The target is an RloB domain-containing protein from Actinomycetes.

Target sequence: MLRVYSEGEATEIDYIDALRRLPEVSEAAAVEVVVEMVGASPLTLVEAAREAKRVASSEVDSYWCVFDVESPDSHPYLKEAAIMARDNGIRLAISNPCFEVWLILHLAAQNAYLTTDEAVHRRSELDGSSDKHVDADLYMPRRGDAVRRAQSLRKRHAGDGTQFPSDNPSTTFDGFLAGLPGAMK

Starting binder: QPFRFILRPGPDGSFRIEDPEALFAFFREYMRRYGDDPRYRRKARDLRDAFARRYLDEDETRRVDEILR

Folding the sequences together gives this model.
């Protein structure tokens, strides 16, 4: 079973719910989402996951944190959160500036810098949505495109010498798919 | 300190809120901490809208709406 710690953003919860409902995933894995207080720093989210892992049930195969960098006003302690996660075996899916980058990459390439507000707007333009709801029939078939585009962004940042948390735009949510049995079938 | 809630697969595979009282406690504390900031109020509303479609019955939705007013 995978346990995912989330800030409580509706869009990422909807996406994770759509993903876990895929027949290939539901047959191969169980996912639970722990929603921690919205607006908590990424460090606080990783601390919660670490504490849960320390007292752990043997039924949890991996602990994940999903969080945003934000832009232009980024969260504090992002590097500390990443170091704590690495040192405690907590896996991360980080989106810069926000989860909407992952959604955009299902539908289009995005190389240019985005503020959080711009990413939310761009996603709505691309899929025609007026709210935070994720249309599973639109997004699930396009997971492969999102993975390829996320990897392309990381290569671009590496070539430019741009590192976390300055790597806007980017996402490592493709790593979550890779760590979820059946997600890429 | 239980200002968190858990979404877990139920016996039929549907996501369920493990403890609805934890959900209500989460929204109460959220509003206490962040309720004066319009951005955070909108985030809470978005979460409520997503959950009302999938995980909440009418009474639970009404309780959350009272908290978010």
């Amino acid at each position: 079973m995978l346990r995912v710690y989330s800030e409580g953003e509706a869009t990422e919860i909807d996406y994770i719910d759509a993903l876990r409902r895929l027949p290939e995933v539901s047959e191969a894995a169980a996912v639970e989402v722990v929603v921690e207080m919205v607006g908590a720093s990424p460090l606080t989210l990783v601390e919660a996951a670490r504490e849960a892992k320390r007292v752990a049930s043997s039924e949890v195969d991996s602990y994940w944190c999903v969080f945003d960098v934000e832009s232009p006003d980024s969260h504090p302690y992002l590097k500390e959160a990443a170091i704590m996660a690495r040192d405690n075996g907590i896996r991360l899916a980080i989106s810069n500036p926000c989860f909407e980058v992952w959604l955009i990459l299902h539908l289009a390439a995005q190389n240019a810098y985005l503020t959080t507000d711009e990413a939310v707007h761009r996603r709505s333009e691309l899929d025609g949505s007026s709210d935070k709801h994720v249309d599973a029939d639109l997004y699930m078939p396009r997971r492969g495109d999102a993975v390829r585009r996320a990897q392309s962004l990381r290569k671009r940042h590496a070539g430019d010498g741009t590192q976390f948390p300055s790597d806007n735009p980017s996402t490592t949510f493709d790593g979550f798919l890779a760590g979820l049995p059946g997600a890429m079938k | 300190q239980p200002f968190r809630f858990i979404l877990r697969p139920g016996p039929d595979g549907s996501f369920r809120i493990e403890d609805p009282e934890a959900l209500f406690a989460f929204f109460r504390e959220y509003m206490r901490r962040y309720g004066d900031d319009p951005r955070y109020r909108r985030k809470a509303r978005d979460l409520r809208d997503a959950f009302a479609r999938r995980y909440l019955d009418e009474d639970e939705t009404r309780r959350v709406d009272e908290i978010l007013r």

All structures and outcomes here are predictions from a structural model, and none has been verified by measurement.

Design 1 swaps S14N in the starting binder and is predicted to be affinity-enhancing. S14, on the binder's second strand, only grazes target R20 and R21. The longer amide of N14 hydrogen-bonds to R21, which probably explains the gain. This design becomes the reference.

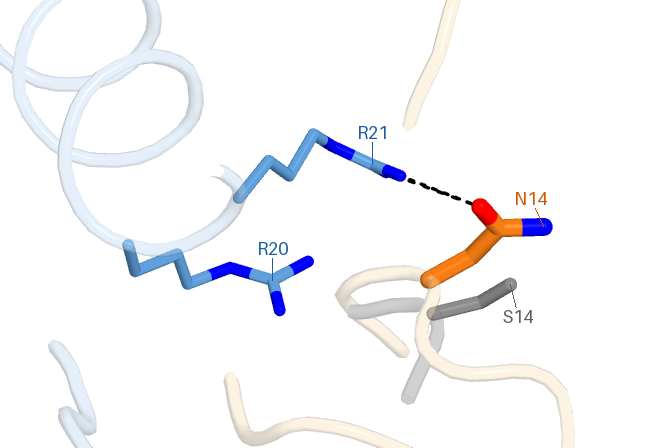
S14N beside target R20 and R21, with the old side chain gray, the new one orange and target residues blue. Each close-up shows one of several predicted models, with close polar atoms joined by dashes; the text follows the consensus of the predictions, so the two can differ.

Design 2, with I6L and R53E, makes for an essentially unchanged binder in the model. On the first strand, L6 keeps contact with target E32 but loses V34. On the second helix, E53 gives up the arginine's links to target D131 and H133, which therefore seem dispensable. The reference stays.

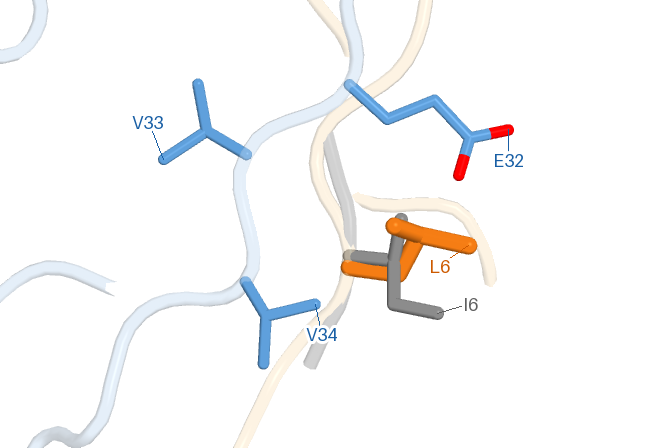
I6L with target E32, V33 and V34.

With L7E in place in design 3, predicted binding falls sharply. L7 rests against target I13 and pairs its backbone with V33. E7 instead forms a salt bridge with target R20, the binder shifts, and the backbone bond from binder F5 to target V35 also goes. A charge seems poorly suited to this hydrophobic spot, and the swap is dropped.

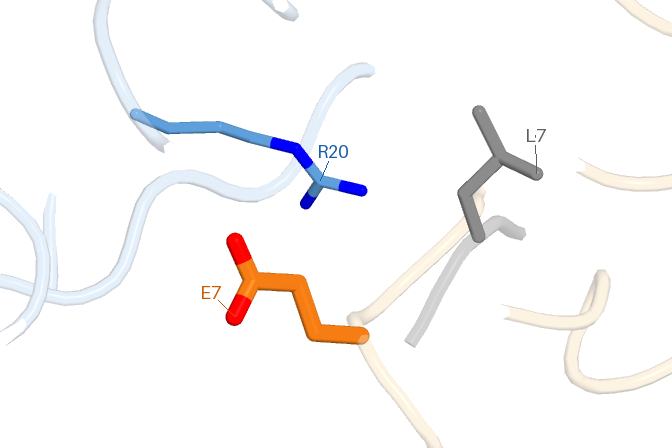
L7E near target R20, with the old binder laid onto the new pose.

Design 4 combines R4F, F15L and A50T, and is classed by the model as strongly affinity-reducing. F4, in the opening loop, still lies against target V34 and E36 but cannot form the arginine's salt bridge to E36. L15 loses target V33, and T50, on the second helix, reaches target D14. No single swap can be blamed, and none is kept.

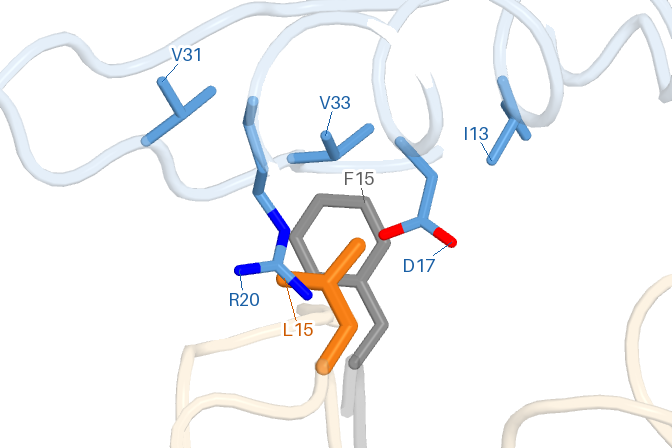
F15L among target I13, D17, R20, V31 and V33.

Design 5, E29S, makes for a much worse predicted binder. E29, on the first helix, leans on target M37, while the short serine has no lasting contact. Serine also favors helices less, which may matter, since one lost contact hardly explains so large a drop. E29 stays.

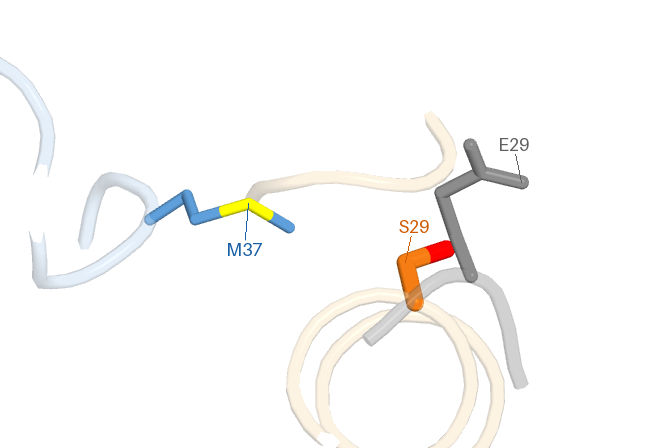
E29S beside target M37.

With L7I, R8H and Y55H in design 6, modelled binding falls. I7 keeps the backbone pairing with target V33 but loses I13. H8 trades a salt bridge with target E32 for a hydrogen bond. H55, on the second helix, gives up the tyrosine's hold on target I13, D14 and D17. Any of these losses could contribute, and the reference stands.

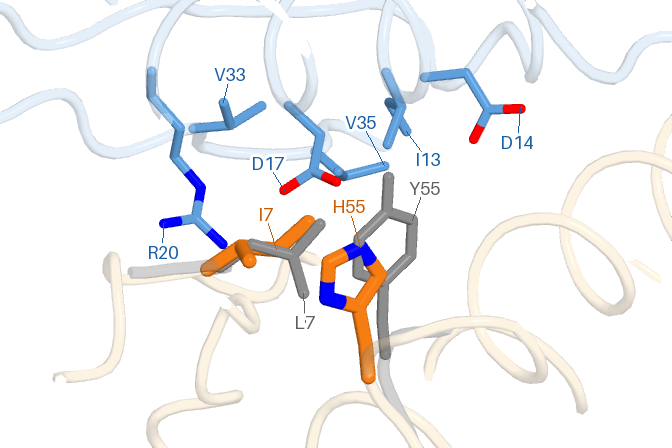
L7I and Y55H with target I13, D14, D17, R20, V33 and V35.

Design 7 carries F3M, R4Y and R54K, and is predicted to be roughly affinity-neutral. M3 only brushes target M37, where F3 made firm contact, and Y4 covers target V34 and E36 without a salt bridge. K54 replaces a hydrogen bond to the target V134 backbone with salt bridges to target D14 and D17, possibly offsetting those losses. The swaps are not carried forward.

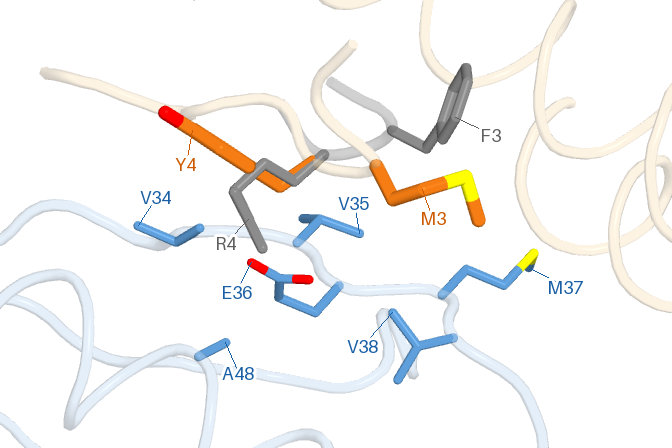
R4Y and F3M with target V34, V35, E36, M37, V38 and A48.

Design 8, with L7D and R54W, makes for a far worse binder in the model. D7 loses target I13 and the backbone bond to V33, W54 moves from target D14 to D17 and R21, and the binder changes position. The resemblance to L7E points to the acid at position 7, though W54 may share the blame. Both are discarded.

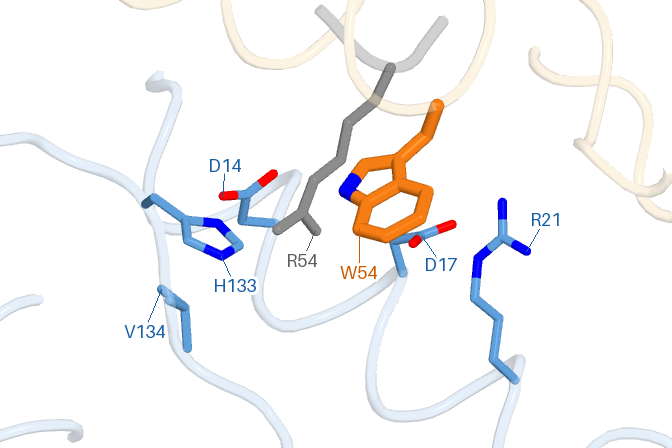
R54W with target D14, D17, R21, H133 and V134.

With R8E and R33H in design 9, predicted binding drops. R8 forms a salt bridge with target E32, whereas E8 sets one negative charge beside another. H33, on the first helix, loses only a faint contact with target M37, so repulsion is the likelier cause. The reference is unchanged.

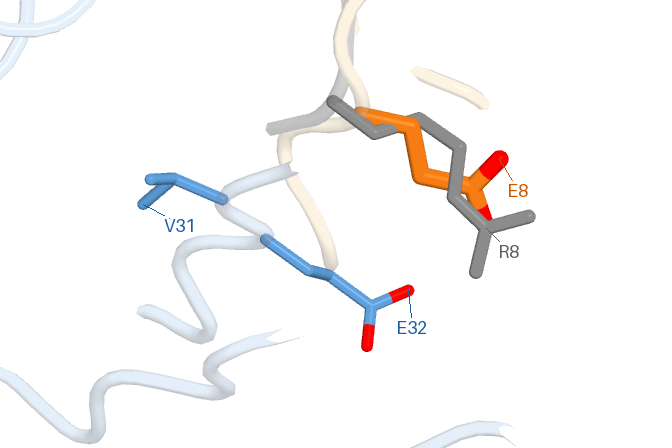
R8E beside target V31 and E32.

Design 10 brings F3P, F26A and F51L, and is computed to be affinity-enhancing. P3 touches target V38 in place of M37. A26, on the first helix, keeps M37 but releases V35 and E36, and L51, on the second, loses target I13 and V35. Meanwhile binder F27 reaches target M37, and binder P9 meets target V31. Removing bulky rings may let the binder settle differently, but no swap is isolated. All three enter the reference.

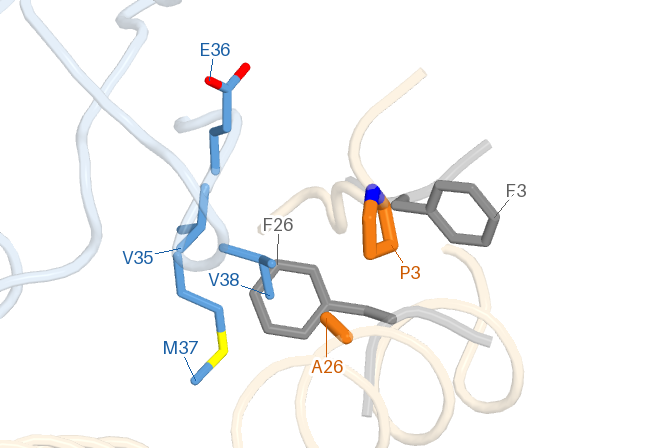
F26A and F3P with target V35, E36, M37 and V38.

Design 11, with F15L and Y34F, makes for a better predicted binder. L15 keeps target R20 but lets go of D17 and V33, and neighboring binder N14 gains a hydrogen bond to R20. F34, on the first helix, rests against target G39 instead of hydrogen-bonding to its backbone. F15L also appeared in the much weaker design 4, so the accompanying swaps seem to matter. This is the new reference.

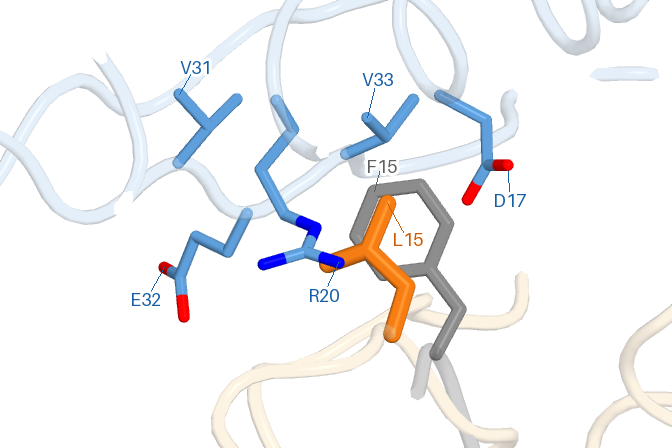
F15L with target D17, R20, V31, E32 and V33.

With L7W and A26G in design 12, modelled binding falls steeply. W7 retains the leucine's contacts with target I13 and V33, but binder I6 and P9 lose contacts along the same target strand, perhaps displaced by the large ring. G26 nearly loses target M37 and may loosen its own helix. Neither swap is kept.

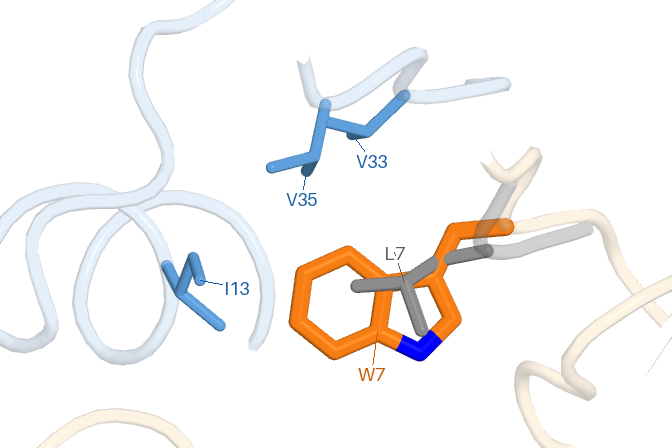
L7W against target I13, V33 and V35.

Design 13, P2V with A50Y, is predicted to be affinity-reducing. V2 makes firmer contact with target V38. Where A50 touches only target A10, Y50 adds I13 and hydrogen bonds to D14. However, binder L7 loses target I13 and binder F5 loses target M37, suggesting that the added bulk disturbs the fit. The reference holds.

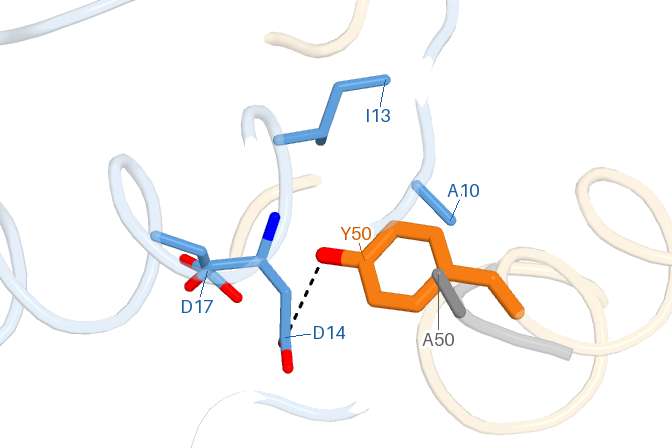
A50Y with target A10, I13, D14 and D17.

Design 14, with R4A and A50T, makes for a worse binder in the model. A4 loses target V34 and the salt bridge to E36. T50 touches target D14 instead of A10, and binder L7 again loses target I13. Either the shorter side chain at 4 or the larger one at 50 could be responsible, and both are dropped.

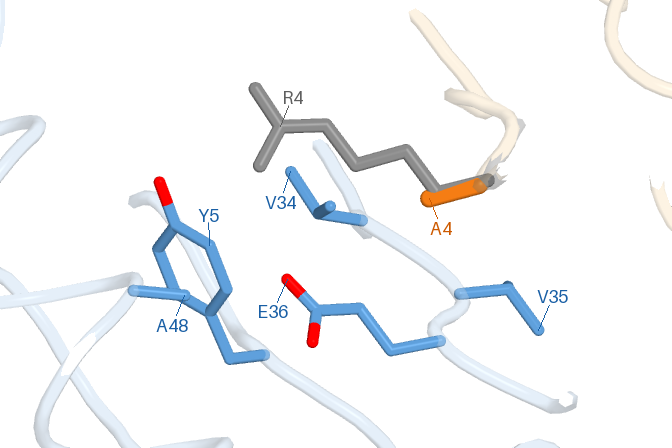
R4A with target Y5, V34, V35, E36 and A48.

With L15F, A26V and D46N in design 15, predicted binding declines. F15 regains target D17 and V33, while binder L7 loses its side-chain contacts with V33 and I13, possibly through crowding. V26 still touches target M37, and N46, on the second helix, stays against target K132 but lacks the complementary charge. The causes cannot be separated, and the reference remains.

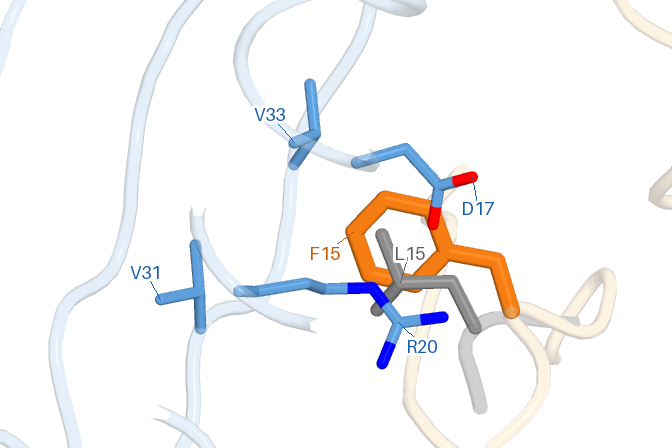
L15F with target D17, R20, V31 and V33.

Design 16 combines F5D, A26R and D46E, and is classed by the model as strongly affinity-reducing. The binder can no longer be placed reliably, so its new contacts are unknown. F5 and A26 both lay against target M37, with F5 also on V35, and D46 touched target K132. Two new charges on a hydrophobic patch are a plausible cause. The swaps are rejected.

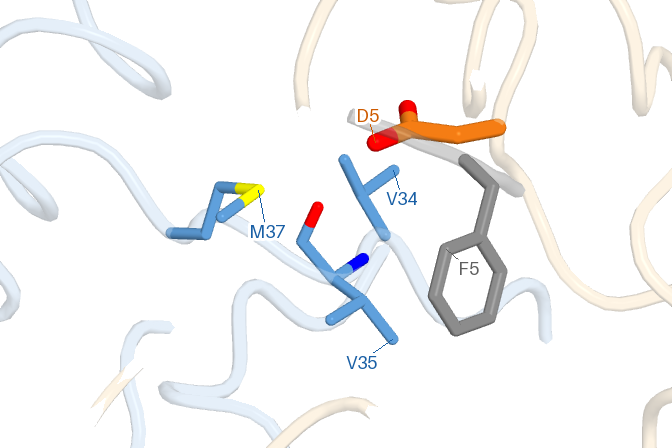
F5D with target V34, V35 and M37.

The best overall is design 11, which carries F3P, S14N, F15L, F26A, Y34F and F51L. It is predicted to bind far better than the start, with a confidently modelled interface.

Final binder: QPPRFILRPGPDGNLRIEDPEALFAAFREYMRRFGDDPRYRRKARDLRDALARRYLDEDETRRVDEILR

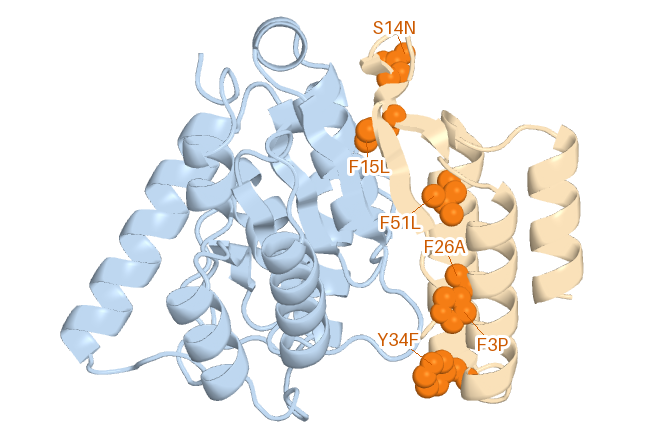
The final complex, with the target pale blue, the binder pale orange and side chains that differ from the start as orange spheres.

The predictions favor a binder whose first strand pairs with the target's, through backbone bonds from positions 5 and 7 to target V35 and V33. Both positions suit hydrophobic side chains: phenylalanine at 5 against target V35 and M37, and leucine at 7 against target I13 and V33. Arginines at 4 and 8 complement target E36 and E32, although a design with tyrosine at 4 holds level. Asparagine at 14 supplies hydrogen bonds to target R20 and R21, and is the only gain traced to a single swap.

On the helices, the predictions favor binder A26, F27 and Y30 around target M37, glutamate over serine at 29, and alanine at 50 beside target A10. A positive side chain at 54 and tyrosine at 55 suit the acidic patch of target D14 and D17. Above all, they argue against an acid at 7. With less certainty, because the swaps came in groups, they also disfavor acids at 5 and 8, tryptophan at 7, glycine or arginine at 26, and extra bulk at 50, even where it adds contacts.